# Mutating a nanobody against a fungal GST domain protein

A tryptophan on a helix, with its broad aromatic face, is the most distinctive residue of this site. The target is a GST N-terminal domain-containing protein from Mycenaceae, possibly just one domain of it, and the binder is a nanobody. All complexes here are computer models, and all outcomes are predicted from them rather than measured.

Target: MSVSIIFYDIPSTHPSRTWSPNLWKTRYALNFKSVPYKTVWLEYPEIEGRCKEIGAPPSGAKPDGRPHFTLPVIQDLSTGAVISDSSKIAAYLDATYPDRPRLMPPGTTGLHRAFEEAARMQLDPISRYGPPASHKNLNPLSAEYFRRTREATWGKTLEELTPKGEEDAVEWKKLEDGFGKLDEWIRANGEESSYFMGDALTYADIFVAAYVHWIQLVLPEKWDEIKVWHQGRWAKLLKGLGDYETVV

Starting nanobody: EVQLLESGGGEVQPGGSLRLSCAASGFTFSNYAMSWYRQAPGKQREWVSTIRENGAIYYAESVKGRFTISRDNAKNTLYLQMSSLRAEDTAVYYCAKIERPPSLLYGYSRIYWGQGTLVTVKP

Numbering runs sequentially along each chain, not by an antibody scheme, making that tryptophan target W154. Each design mutates the best one so far, called the reference. The first reference is the starting nanobody, which has no reliable placement on the target.

1. L104F/Y106Q, in the binder's CDR3 loop, gives a predicted loss. One aromatic ring is added and another removed, but neither version docks convincingly, so contacts cannot explain the result.

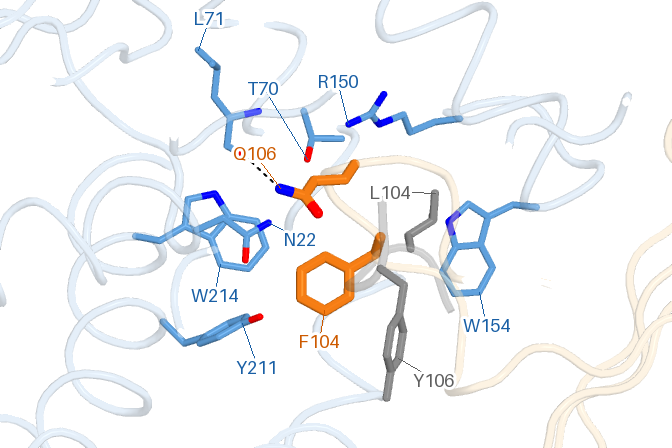
L104F/Y106Q, with old side chains gray, new ones orange, and target residues including R150, W154 and W214 blue. Dashes in these pictures mark polar contacts in a single prediction; the discussion ignores those that don't recur across predictions.

2. G107D, also in CDR3, leaves the modelled interaction about the same. Replacing flexible glycine with an acid does not settle the nanobody's position, and the reference stands.

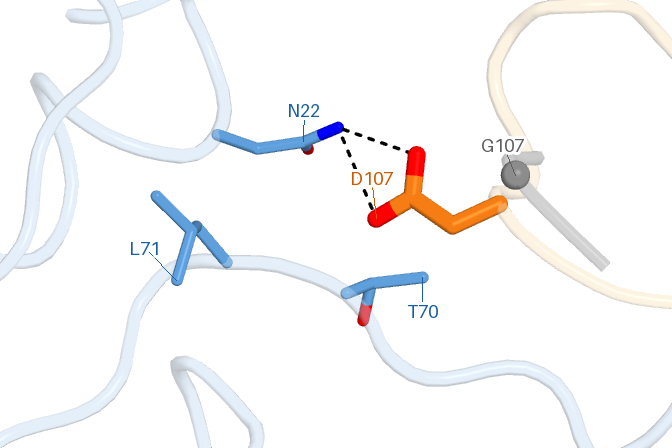
G107D with target N22, T70 and L71.

3. With P102M, the modelled interaction gets weaker. Proline may usefully restrain CDR3, though there is no dependable complex to check this against.

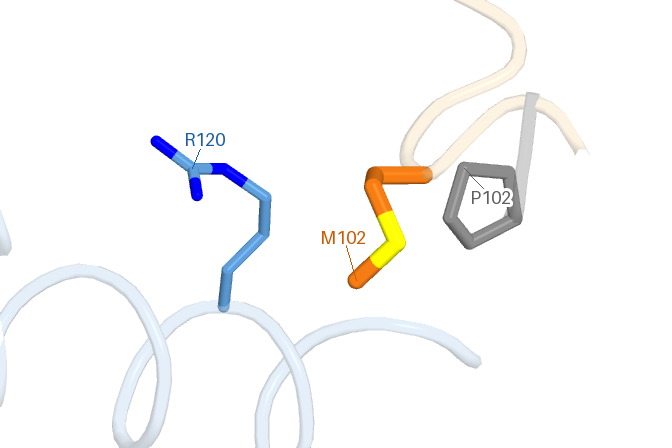
P102M with target R120.

4. L105N brings a predicted loss. A polar amide replaces a hydrophobic CDR3 side chain, perhaps removing surface suited to burial, but the placement remains uncertain.

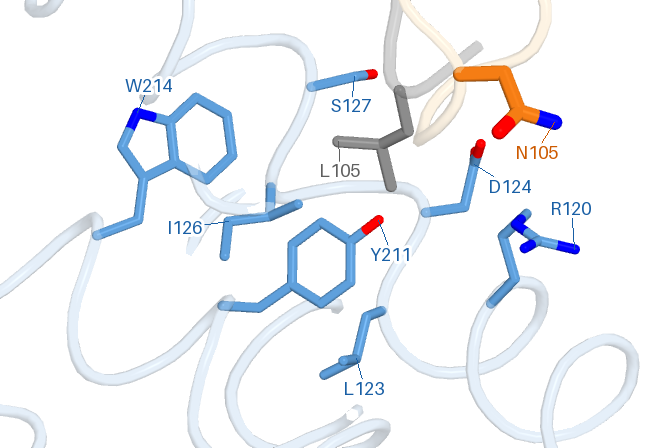
L105N with target R120, S127, Y211 and W214.

5. G107D/S109N yields a predicted gain and becomes the reference. The nanobody now takes a defined position. Its D107 forms a salt bridge with target R150 and a backbone hydrogen bond to target H68. Its N109 rests against target A61, pairs with it backbone to backbone, and hydrogen-bonds to the backbones of target A61 and K62. Since G107D alone changes little, S109N appears to matter, by itself or together with the aspartate.

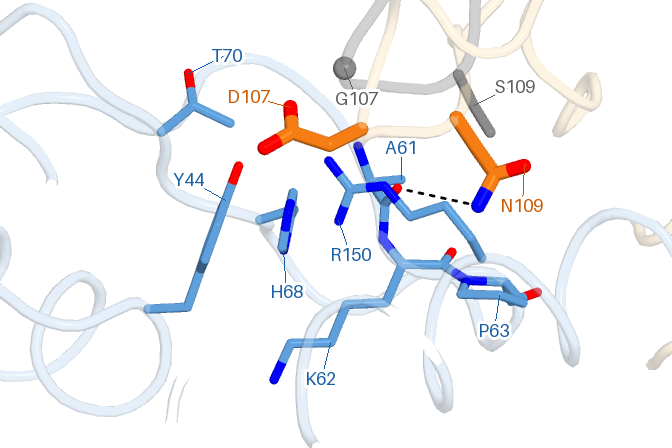
G107D/S109N with target A61, K62, H68 and R150.

6. R100W/N109S causes a large predicted loss. In the reference, CDR3 residue R100 lies against target T153 and W154, while N109 bonds to the target backbone. The mutant has no trustworthy placement. Tryptophan's bulk, the missing amide or both could be responsible.

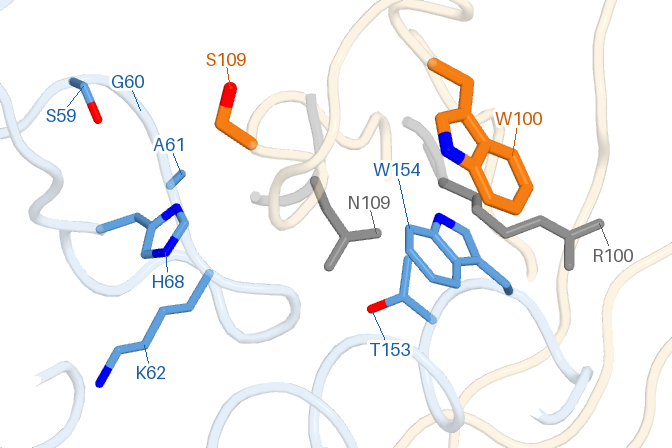
R100W/N109S with target A61, K62, T153 and W154.

7. After D107Y/N109S, the modelled interaction is weaker. Tyrosine still touches target R150 but lacks the salt bridge and the bond to target H68, and serine keeps only the backbone pairing with target A61. Elsewhere, binder T50 gains contact with target G65, while binder L105 loses target W214. The missing polar bonds are a plausible cause, though the two mutations cannot be separated.

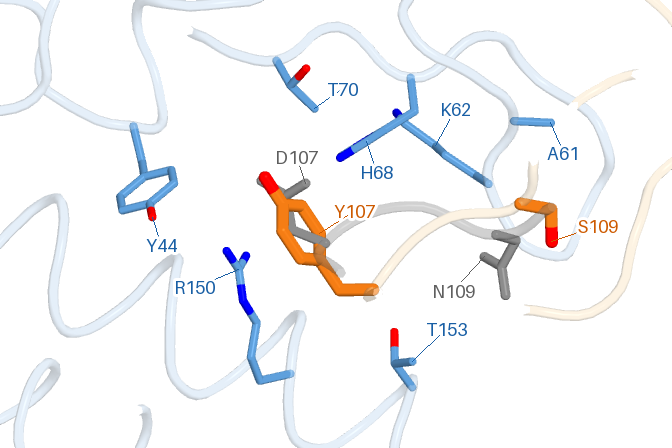
D107Y/N109S with target A61, K62, H68 and R150.

8. A56E/Y58D, in CDR2, makes the modelled interaction stronger, and both mutations carry forward. Binder position 56 has no lasting target contact before or after. Y58 leans on target D64, whereas D58 lies against target R66 and forms a salt bridge with it, at the price of sitting near the like charge of D64. Framework Q44 also gains a hydrogen bond to the backbone of target G55. The new charge pair may outweigh the repulsion, but neither mutation is tested alone.

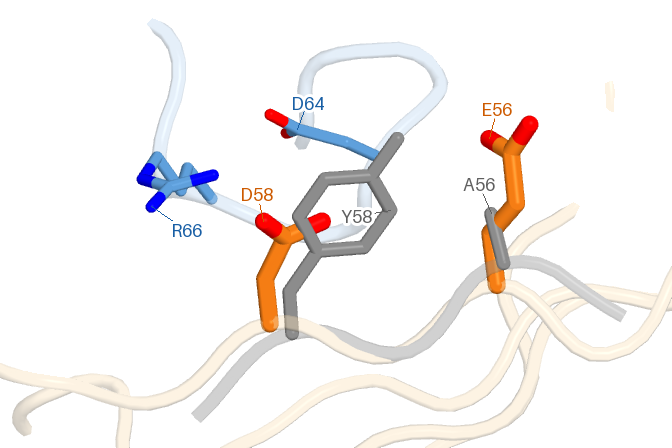
A56E/Y58D with target D64 and R66.

9. L104V produces a large predicted loss. The leucine nestles against target S127, W154 and L161, and with valine the complex is no longer well defined. The shorter, beta-branched side chain probably cannot reach across this largely hydrophobic patch.

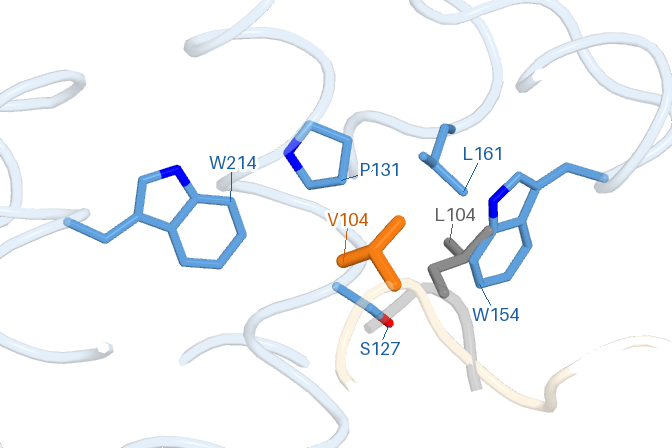
L104V with target S127, P131, W154 and L161.

10. With T50I/L105Y, the modelled interaction gets much weaker. T50 in CDR2 touches target D64 and G65 and hydrogen-bonds to the D64 backbone, while binder L105 fits against target S127, Y211 and W214. The mutant cannot be placed reliably. Isoleucine lacks threonine's hydroxyl and tyrosine may crowd the target's rings, so either could be at fault.

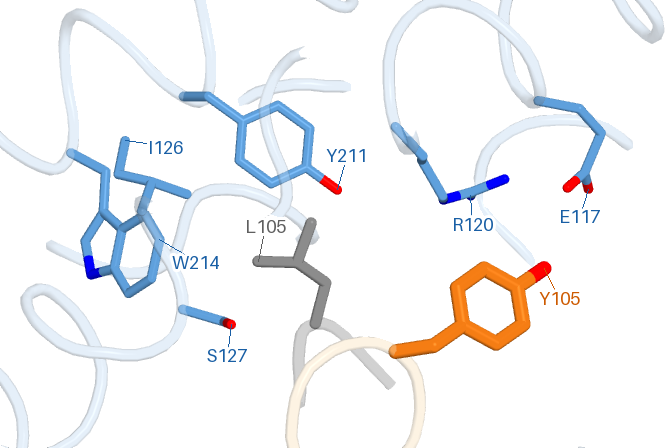
L105Y, laid onto the earlier design's pose, with target R120, S127, Y211 and W214.

11. D58Y/N109M leads to a large predicted loss. It removes both the acid that pairs with target R66 and the amide that bonds to target A61 and K62, and no convincing complex remains. Each mutation's share is unknown.

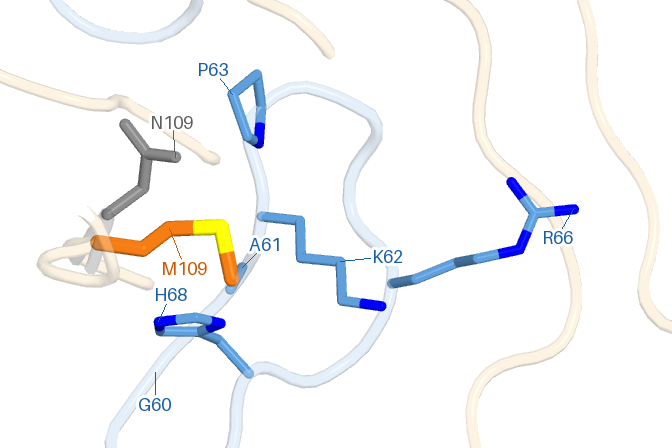
N109M, laid onto the earlier design's pose, with target A61, K62 and R66.

12. R100K gives a predicted gain and joins the reference. Arginine hydrogen-bonds to the backbone of target T153, whereas lysine only grazes that residue. The positive charge is retained on a slimmer side chain, but the contacts do not explain the improvement.

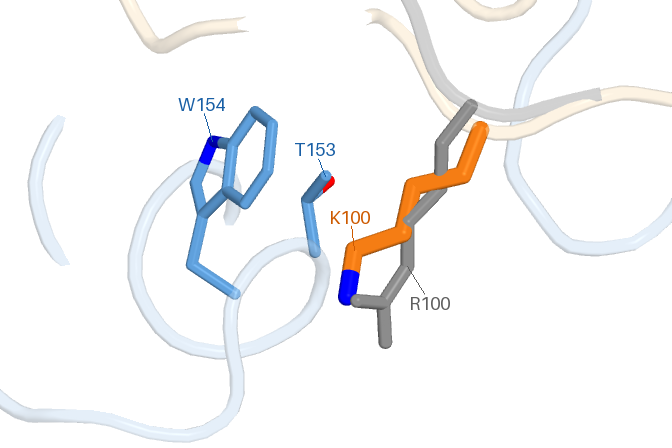
R100K with target T153 and W154.

13. E53D makes no appreciable difference to the modelled interaction and is not kept. Neither acid at this CDR2 position steadily touches the target, which probably explains why length matters little.

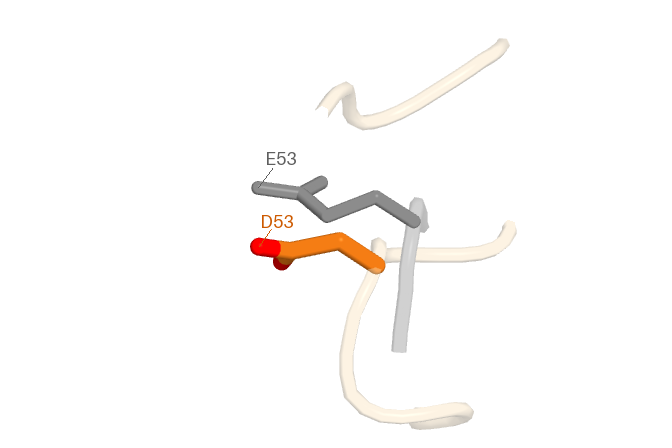
E53D, with no target residue near enough to draw.

14. Under K100Y/Y108S, the modelled interaction becomes far weaker. Binder K100 only brushes target T153, but Y108 in CDR3 covers target strand residues S59, G60 and H68. The mutant's position is uncertain. Serine likely leaves that surface uncovered, although a ring at position 100 may also interfere.

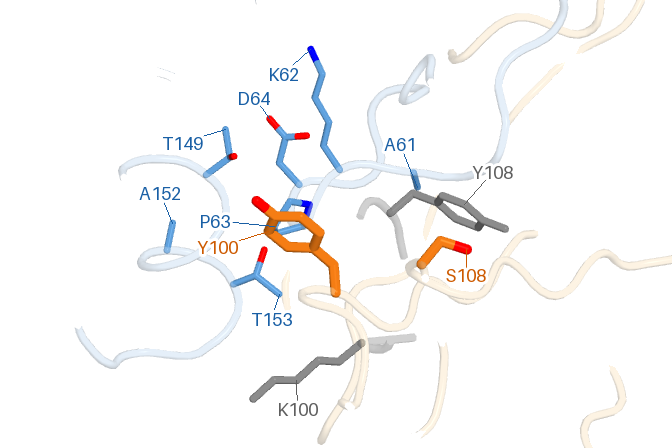
K100Y/Y108S, laid onto the earlier design's pose, with target A61, K62, A152 and T153.

15. L104Y makes the modelled interaction stronger and is carried forward. In this reference, leucine contacts target P131, R150, W154 and L161. Tyrosine keeps W154 and L161 and trades the others for target S127, R128 and K156. Binder Y106 gains a backbone hydrogen bond to target W154, while binder N109 loses one bond to the target A61 backbone. A long ring with a polar tip seems to suit a hydrophobic patch with a polar rim. The phenylalanine in design 1 is no clean comparison, since it comes with Y106Q.

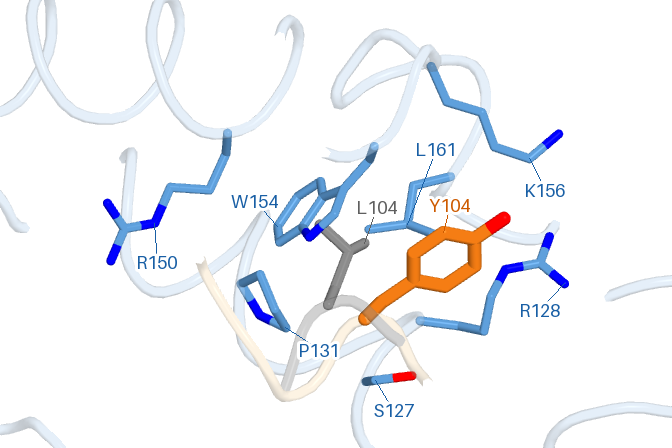
L104Y with target S127, R128, W154, K156 and L161.

16. Y104M results in a predicted loss, so tyrosine stays. Methionine touches target P131, W154 and L161 but misses the rim of S127, R128 and K156. Binder Y106 loses its bond to target W154, and binder R52 its contact with target D64. Binder P101 shifts from target T153 to W154, and binder N109 gains bonds to the backbones of target A61 and K62. Hydrophobic contact alone apparently does not replace what tyrosine offers.

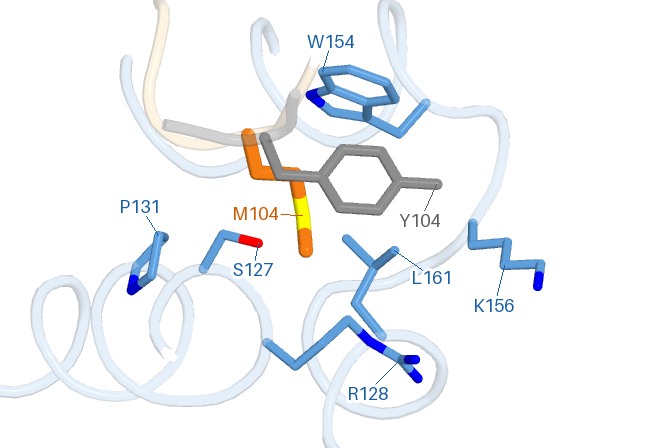
Y104M with target S127, R128, P131, W154, K156 and L161.

The best overall is design 15, carrying A56E/Y58D/R100K/L104Y/G107D/S109N. It shows a large predicted gain over the start and has a confidently modelled interface.

Final nanobody: EVQLLESGGGEVQPGGSLRLSCAASGFTFSNYAMSWYRQAPGKQREWVSTIRENGEIDYAESVKGRFTISRDNAKNTLYLQMSSLRAEDTAVYYCAKIEKPPSYLYDYNRIYWGQGTLVTVKP

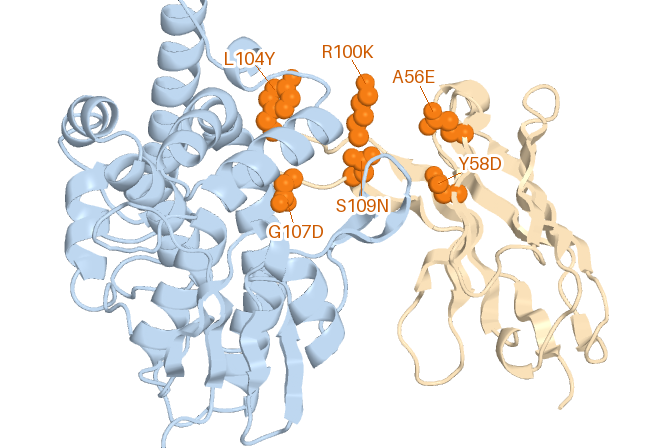
The whole final complex, with the target pale blue, the binder pale orange, and side chains that differ from the start as orange spheres.

The predictions favor an interface carried mainly by CDR3. They prefer tyrosine at binder position 104, against target W154 and L161, and retain leucine at 105, against target Y211 and W214. Binder Y106 engages target R120, and binder Y108 covers the surface around target H68. Polar anchors accompany this packing: aspartate at 107 for target R150, and asparagine at 109 for the backbone at target A61. In CDR2, the favored design places threonine at 50 against the target D64 backbone and aspartate at 58 beside target R66. Lysine is preferred to arginine at 100, for reasons that remain unclear.

The predictions disfavor valine or methionine at binder position 104, asparagine at 105 and methionine in place of P102. They also caution against aromatic residues at 100, shrinking Y108 and stripping the polar anchors, although that evidence comes only from paired mutations.